The target is a DUF2185 domain-containing protein from Comamonadaceae.

Target sequence: MTWNFLQPRNLAVITTNRVVAGENEVLHVSHDEDDGGWQFLDGAAFAEADALVVGLGRMIDSDPTLAELADLPEGFVAKRRSKSDAWVRERRV

Starting antibody Fv (chains H: and L:, each numbered sequentially; unprefixed residues are the target's): VH: EVQLVESGGGLVQPGGSLRLSCAASGYTFKDYYMNWVRQAPGKGLEWMGWIYTSKGLRIYADSVKGRFTFSLDTSKSTAYLQMNSLRAEDTAVYYCARRTGTVGFRYWGQGTLVTVSS VL: DIQMTQSPSSLSASVGDRVTITCKASQNIDYEIAWYQQKPGKAPKALIYSADERFSGVPYRFSGSGSGTDFTLTISSLQPEDFATYYCQQEIISPWTFGQGTKVEIK

This is the structural model for those sequences.
């Protein structure tokens, strides 16, 4: 499998228990300007109790459609309404 | 270079509380986050959780959820572990540890011993 | 949670021996594994990340291999300073679970 991210597969990234369980899809992705971190979220309300840390490779292996976001710049978010919809990118204010 | 120093360990009775500190120096990151790992005597390593203060996020292993609280004072480069409702099975050496950006736990403190016994 | 199972739990070896330690993950972790060395009374020391990459300053006699669920740490020629306990750890999903450890003792 071709790895297109600049970050290594074991980069620690934030996701939720519902995403990992396969209950919710990743619908909101951010690449943070302040620390270069990544978050892969379902767009629902997000509390500390819901959070998990995973390797970036785990996220991409679980949902290959996320590989499209390998070039998402720092300070940007990508949102979609469903897994079958296109990503809409926007700069985080 | 990077140094981590834990402190605050000691003897405490079951049901008691104790606060550990992890002082960090020599790092160059904009943000500050820390992992806590413990090791019961003669046993293996157990990751307890992670704090990522710039995002207001704390992630706890199930074994310590509800009883332990992580906090961070970025102005002092110090992480804190507040332990409440301590049990005999919490007896361990407690480490703070950091990943080198994206890989493994490169940096570890020397640990501080917490003994919970009556 | 992903369980990491090491084999053997302990072994005895002589200086100069080739030592292999295995680690099995309860589910696929691709290459997302690290190895640590720990001597009595000391903090763990990182040896290997991403299955086969050495941390800076780690002697070349330490090597890692494997993918998927089966992984190996090899010490090609055991030195006196290598008598320690070794741990594997998966890095794919929190909680970052460790193997139970393998104690390498002098024969």
């Amino acid at each position: 499998m071709t790895w297109n991210f600049l970050q290594p597969r074991n980069l620690a990234v934030i996701t939720t228990n519902r995403v990992v369980a396969g209950e919710n899809e990743v619908l909101h992705v951010s690449h943070d300007e302040d620390d270069g971190g990544w978050q892969f979220l379902d767009g629902a309300a997000f509390a500390e109790a819901d959070a998990l840390v995973v390797g970036l490779g785990r996220m991409i292996d679980s949902d290959p459609t996320l590989a499209e976001l390998a070039d998402l710049p720092e300070g940007f978010v990508a949102k979609r309404r469903s897994k079958s919809d296109a990503w809409v990118r926007e700069r985080r204010v | 270079e990077v140094q981590l120093v834990e402190s605050g360990g000691g003897l405490v009775q079951p049901g008691g509380s104790l606060r550990l500190s992890c002082a960090a120096s020599g790092y160059t990151f904009k943000d500050y986050y820390m992992n806590w790992v413990r090791q019961a005597p003669g046993k293996g390593l157990e990751w307890m959780g992670w704090i990522y203060t710039s995002k207001g996020l704390r992630i706890y292993a199930d074994s310590v959820k509800g009883r332990f609280t992580f906090s961070l004072d970025t102005s002092k480069s110090t992480a804190y572990l507040q332990m409440n409702s301590l049990r005999a099975e919490d007896t361990a050496v407690y480490y703070c540890a950091r990943r080198t950006g994206t890989v493994g736990f490169r940096y570890w403190g020397q640990g501080t011993l917490v003994t919970v016994s009556s | 949670d992903i369980q990491m199972t090491q084999s053997p739990s302990s072994l005895s070896a002589s200086v100069g021996d080739r030592v292999t330690i295995t680690c099995k993950a309860s589910q696929n972790i691709d290459y997302e594994i690290a190895w640590y060395q720990q001597k009595p009374g000391k903090a763990p020391k990182a040896l290997i990340y991403s299955a086969d990459e050495r941390f800076s300053g780690v002697p070349y006699r330490f090597s890692g291999s494997g993918s998927g669920t089966d992984f190996t740490l090899t010490i090609s020629s055991l030195q006196p300073e290598d008598f320690a306990t070794y741990y594997c750890q998966q890095e794919i999903i929190s909680p970052w679970t460790f193997g139970q450890g393998t104690k390498v003792e002098i024969k």

All structures and effects here come from computation, not experiment.

## Mutant 1

H:Tyr52, in CDR-H2, packs against Ile14 and Asp35 and hydrogen-bonds to the latter. If H:Y52L were made, would you predict a stronger or weaker binder?

Stronger, and it becomes the parent. Leucine only grazes Asp35, so the contacts do not explain the gain.

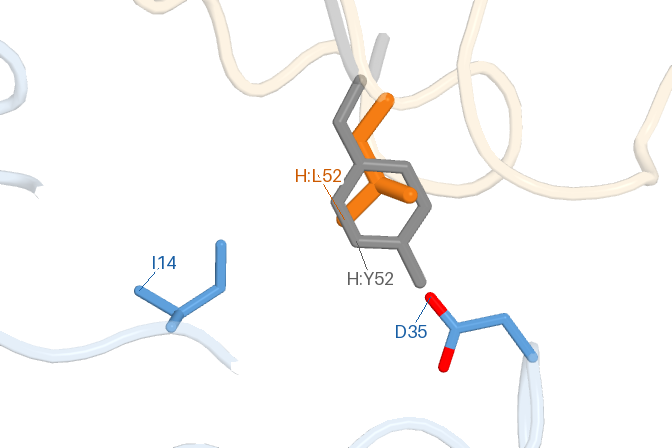
H:Y52L beside Ile14 and Asp35, with the old side chain gray, the new one orange and target residues blue. These views use one predicted model apiece and draw its polar contacts as dashes; only those that persist from model to model count as bonds in the text.

## Mutant 2

H:Gly56 barely reaches Glu48, H:Gly101 in CDR-H3 has no steady contact, and L:Tyr31 brushes Arg9. Should you expect H:G56T, H:G101F and L:Y31Q to leave binding intact, or change it?

Change it for the better, by prediction; all three carry forward. H:Phe101 packs against Leu11, Asp35 and Gly37 and forms a backbone hydrogen bond with Ala12, while the other new residues contribute little contact. The ring plausibly fills empty space, though its effect is not isolated.

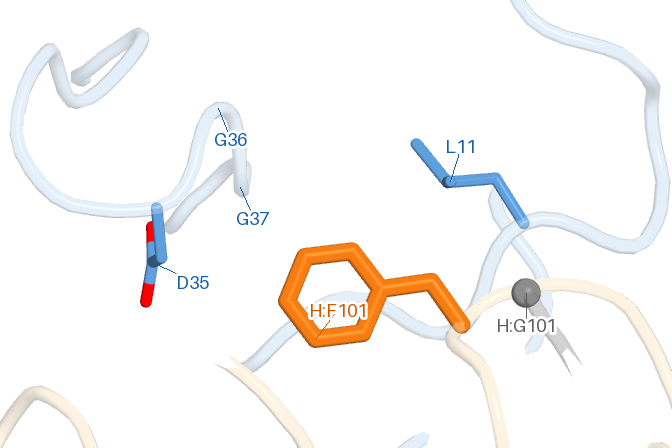
H:G101F near Leu11, Asp35, Gly36 and Gly37, with the old binder laid onto the new pose.

## Mutant 3

L:Ile92, in CDR-L3, shares a backbone hydrogen bond with Gly55 and rests against the target's Arg58. Is L:I92E expected to increase affinity?

No; a decrease is expected, and the parent stays. Glutamate keeps both interactions but forms no salt bridge with the arginine. Isoleucine's branched, nonpolar shape may simply fit better.

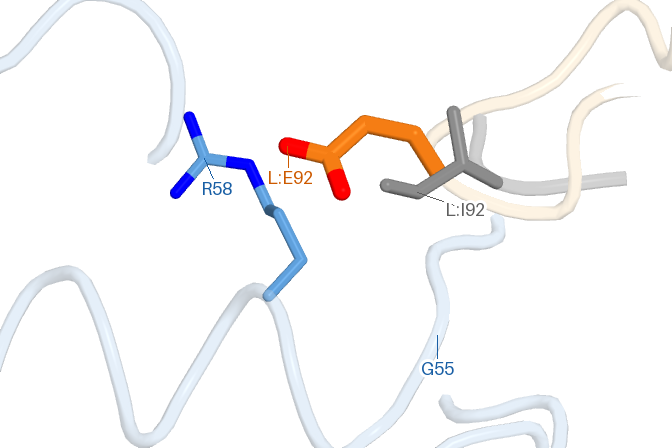
L:I92E beside the target's Gly55 and Arg58.

## Mutant 4

H:Arg58 makes a salt bridge and a backbone hydrogen bond to Glu48, and L:Ile93 lies against Val20 and Val54. With H:R58G and L:I93T, would you predict stronger or weaker binding?

Much weaker, so the parent stands. No reliable pose emerges. Removing a charge pair or putting a hydroxyl against the valines could each be responsible.

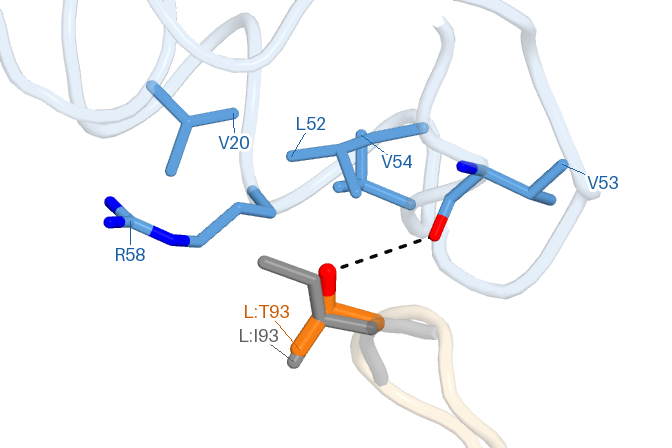
L:I93T with the target's Val20, Leu52, Val53, Val54 and Arg58.

## Mutant 5

H:Ile59 packs against Ala51 and Leu52 on a target strand. Should you expect H:I59S to preserve binding, or alter it?

Alter it for the worse, in the model, and the change is dropped. Serine makes no lasting contact, and H:Phe101 loses its hydrogen bond to Ala12. Serine is probably too small and polar to cover this hydrophobic stretch.

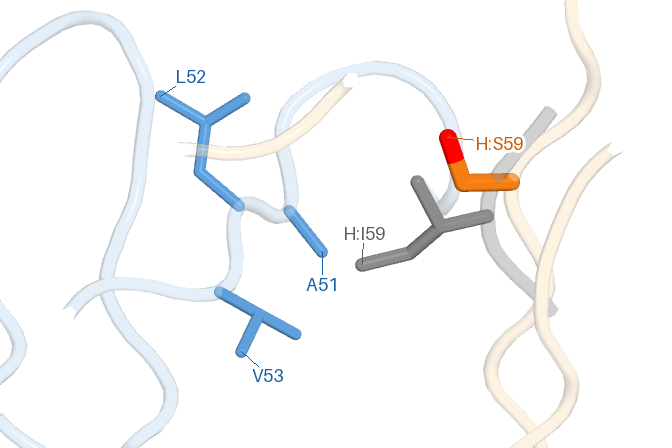
H:I59S near Ala51, Leu52 and Val53.

## Mutant 6

H:Leu57 sits against Ile14, Phe46 and Glu48. Is H:L57F expected to raise affinity?

No; a large decrease is expected, and leucine stays. Phenylalanine keeps those partners and adds Ala51, but H:Ser54 loses its packing on Asp35, and H:Thr102 on Leu11. The bulkier ring may nudge other contacts out of place.

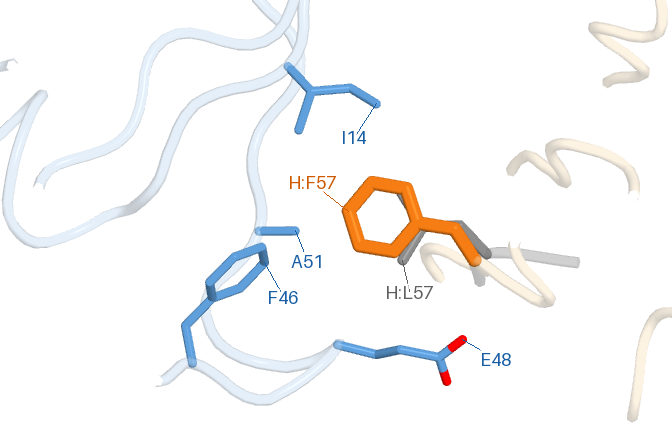
H:L57F among Ile14, Phe46, Glu48 and Ala51.

## Mutant 7

H:Ser54 hydrogen-bonds to Asp35, and H:Lys55 forms salt bridges with Asp32, Asp34 and Asp35. L:Asp30 pairs with Arg9 but lies near the like-charged Asp61. Would you predict H:S54P, H:K55S and L:D30Y to give a stronger or weaker binder?

Far weaker, and none is kept. The complex cannot be modelled with confidence. Stripping a hydroxyl and a positive charge from beside the aspartates is a likely cause, though proline's rigidity or the light-chain change could contribute.

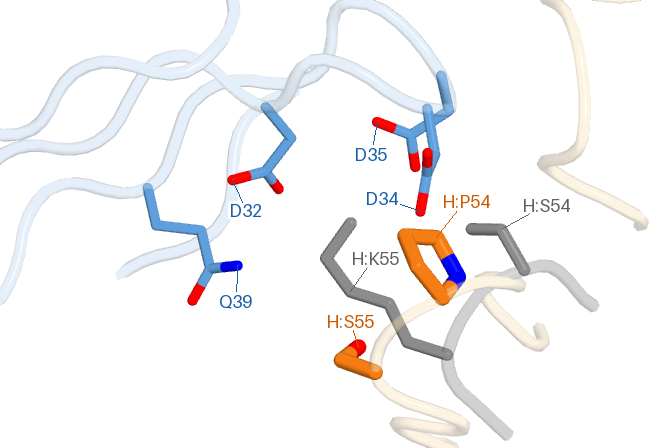
H:K55S and H:S54P with Asp32, Asp34, Asp35 and Gln39.

## Mutant 8

H:Tyr33, in CDR-H1, only skims Ala12 and Ile14. Should you expect H:Y33F to leave binding as it is, or change it?

Change it greatly for the better, by prediction, giving a new parent. Phenylalanine packs against Ala12 and Val53, and L:Asp30 gains a salt bridge to the target's Arg58. Without a hydroxyl that is costly to bury, the ring probably settles onto the nonpolar surface.

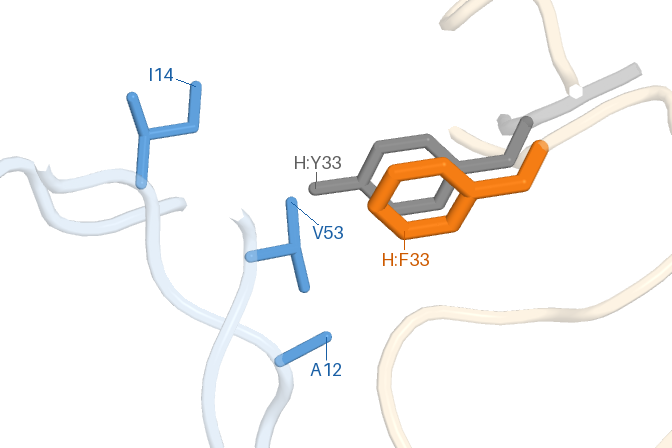
H:Y33F near Ala12, Ile14 and Val53.

## Mutant 9

H:Phe33 now covers Ala12 and Val53, while H:Ser54 packs against Asp35 and hydrogen-bonds to it. Are H:F33D and H:S54D expected to increase affinity?

No; a steep fall is expected, and the parent remains. No dependable pose is found. Either carboxylate could be at fault, since one would face nonpolar residues and the other a like charge.

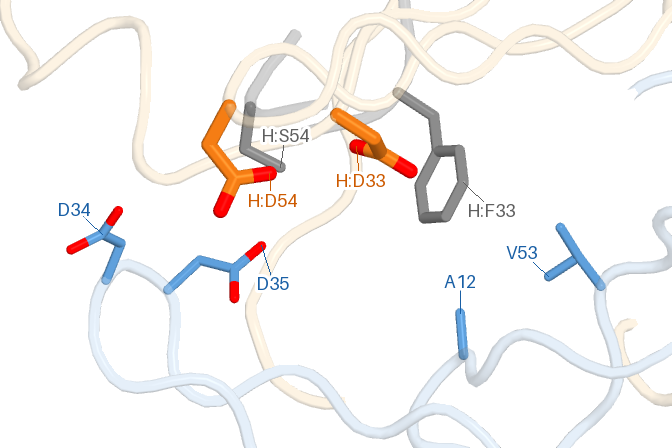
H:S54D and H:F33D with Ala12, Asp34, Asp35 and Val53.

## Mutant 10

H:Arg58 holds Glu48 through packing, a salt bridge and a backbone hydrogen bond. If H:R58K were made, would you predict a stronger or weaker binder?

Neither; it is comparable to the parent, which is retained. Lysine reproduces all these interactions, suggesting that either long, positive side chain will serve.

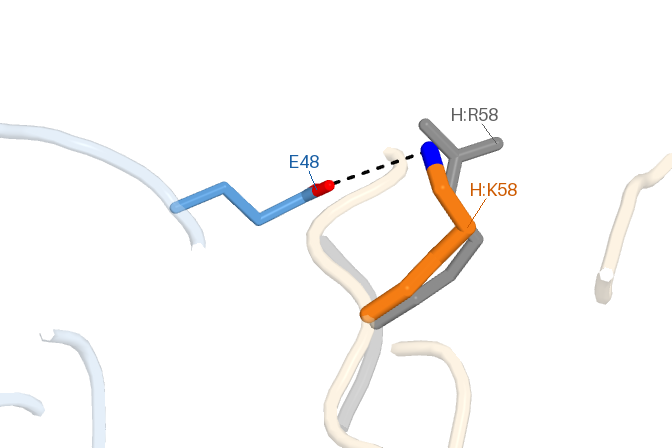
H:R58K beside Glu48.

## Mutant 11

H:Lys55 leans on Ile14 and pairs with Asp32, Asp34 and Asp35, while H:Arg99 lightly touches Asn10 and Ala12. Should you expect H:K55V and H:R99H to preserve binding, or alter it?

Alter it much for the worse, as modelled, so both are dropped. Valine has no steady partner, and histidine just brushes Ala12. The lost salt bridges are the likeliest cause, though H:R99H may share in it.

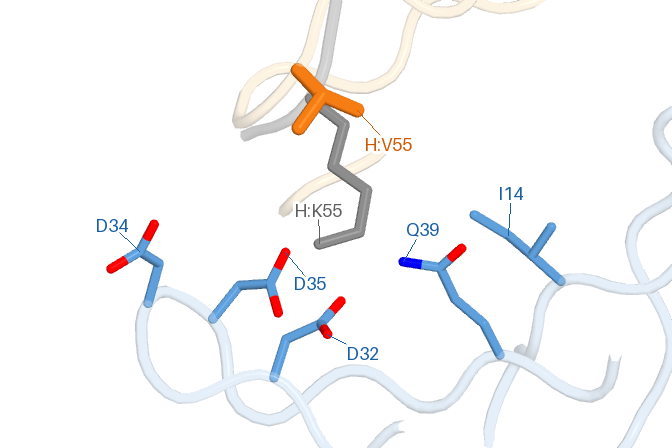
H:K55V with Ile14, Asp32, Asp34, Asp35 and Gln39.

## Mutant 12

H:Ile59 contacts Ala51 and Leu52, and L:Trp96 contacts Val53. H:Phe101 packs against Leu11, Ala12, Asp35 and Gly37, with a backbone hydrogen bond to Ala12. Are H:I59V, H:F101N and L:W96Y expected to raise affinity?

No; a large decrease is expected, and the parent holds. Valine reaches only Ala51, asparagine hardly engages the target, and tyrosine trades packing for a hydrogen bond to the Val53 backbone. Each side chain shrinks, so the combined loss of nonpolar cover probably matters.

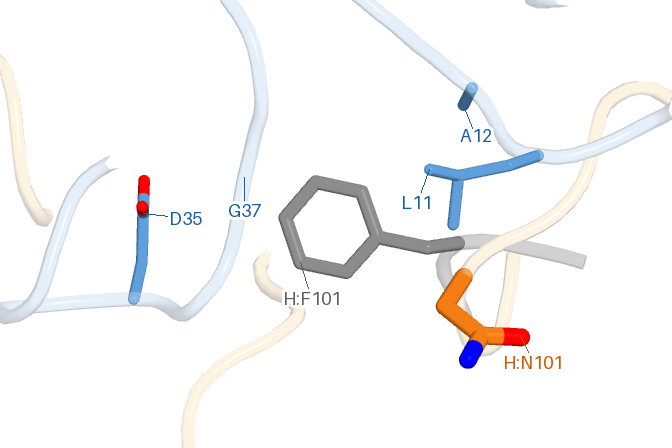
H:F101N near Leu11, Ala12, Asp35 and Gly37.

## Mutant 13

H:Ser54 hydrogen-bonds to Asp35, and L:Ile92 contacts the target's Gly55 and Arg58. With H:S54K and L:I92L, would you predict stronger or weaker binding?

Much weaker, and neither is adopted. Leucine keeps isoleucine's contacts. Lysine touches Asp35 but loses the hydrogen bond and forms no salt bridge. The site may need serine's short reach, although leucine's different shape could also cost something.

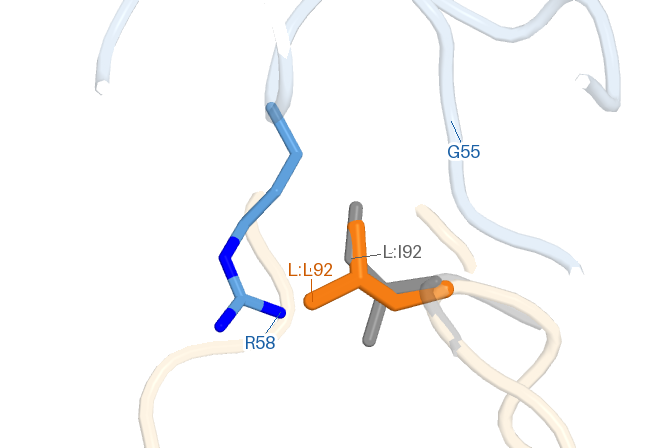
L:I92L beside the target's Gly55 and Arg58.

## Mutant 14

The backbone of L:Asn28 hydrogen-bonds to the target's Arg58, and L:Ser94 binds the Val53 backbone through both its main chain and its hydroxyl. Should you expect L:N28Q and L:S94W to leave binding intact, or change it?

Change it sharply for the worse, by prediction, so the parent stays. The model finds no convincing pose. Tryptophan lacks the hydroxyl and may crowd the paired backbones apart, but L:N28Q is not ruled out.

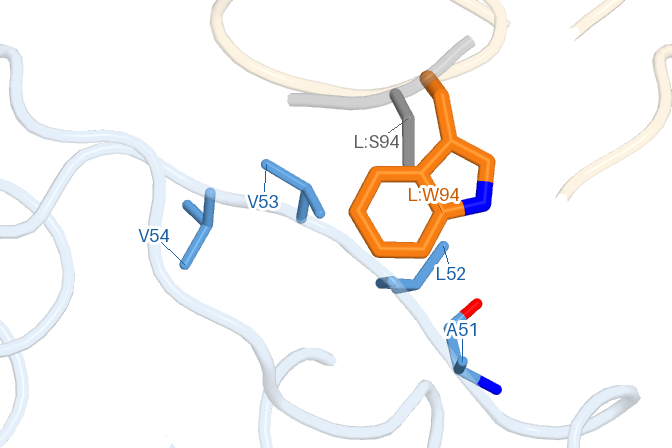
L:S94W near Ala51, Leu52, Val53 and Val54, with the mutant laid onto the parent's pose.

## Mutant 15

H:Asp31 packs against Asp35, and H:Thr56 barely reaches Glu48. Are H:D31G and H:T56G expected to increase affinity?

Yes, an increase is expected, and both are kept, restoring the original H:Gly56. The glycines only graze those same partners, while H:Thr102 gains packing on Asn10. Removing a negative charge beside the acidic loop may relieve repulsion, though the two changes cannot be separated.

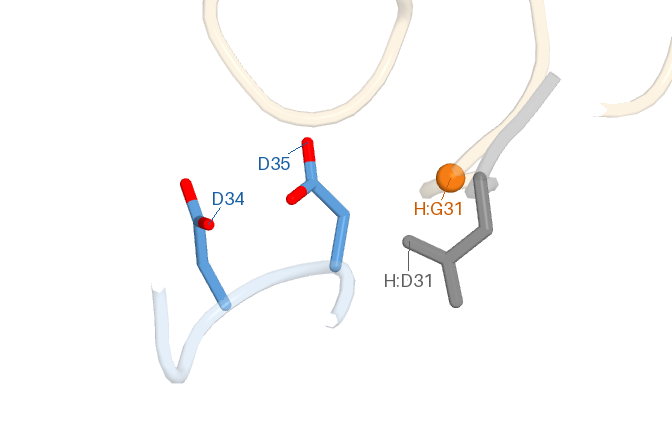
H:D31G near Asp34 and Asp35.

## What the predictions favor

Mutant 15 is the best design, predicted to bind far better than the start and modelled with a confident interface. It carries H:D31G, H:Y33F, H:Y52L, H:G101F and L:Y31Q.

Final sequence: VH: EVQLVESGGGLVQPGGSLRLSCAASGYTFKGYFMNWVRQAPGKGLEWMGWILTSKGLRIYADSVKGRFTFSLDTSKSTAYLQMNSLRAEDTAVYYCARRTFTVGFRYWGQGTLVTVSS VL: DIQMTQSPSSLSASVGDRVTITCKASQNIDQEIAWYQQKPGKAPKALIYSADERFSGVPYRFSGSGSGTDFTLTISSLQPEDFATYYCQQEIISPWTFGQGTKVEIK

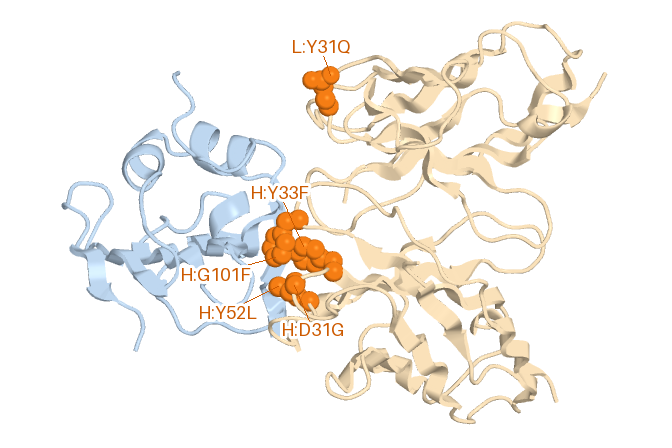
The final complex, with the target pale blue, the binder pale orange and side chains that differ from the start as orange spheres.

The predictions favor well-fitted hydrophobic side chains over the target's strands: H:Phe33 on Ala12 and Val53, H:Leu57 on Ile14 and Phe46, H:Ile59 on Ala51 and Leu52, and L:Ile93 on Val20 and Val54. H:Trp50 and L:Trp96 also cover Val53, and H:Phe101 lies against Leu11 and Gly37. Leucine is preferred to tyrosine at H:52.

Around this core, they favor positive charge facing the acids, with H:Lys55 at Asp32, Asp34 and Asp35, and arginine or lysine at H:58 for Glu48. The small H:Ser54 hydrogen-bonds to Asp35, L:Ile92 and L:Ser94 pair with the backbone of Gly55 and Val53, and H:Thr102 holds Asn10.

They argue against a hydroxyl on the H:33 ring, an aromatic at H:57, serine at H:59 and glutamate at L:92. Less certainly, because the changes came in groups, they discourage negative charge near the aspartate loop, shrinking H:Phe101, and replacing H:Lys55, H:Ser54 or L:Ser94.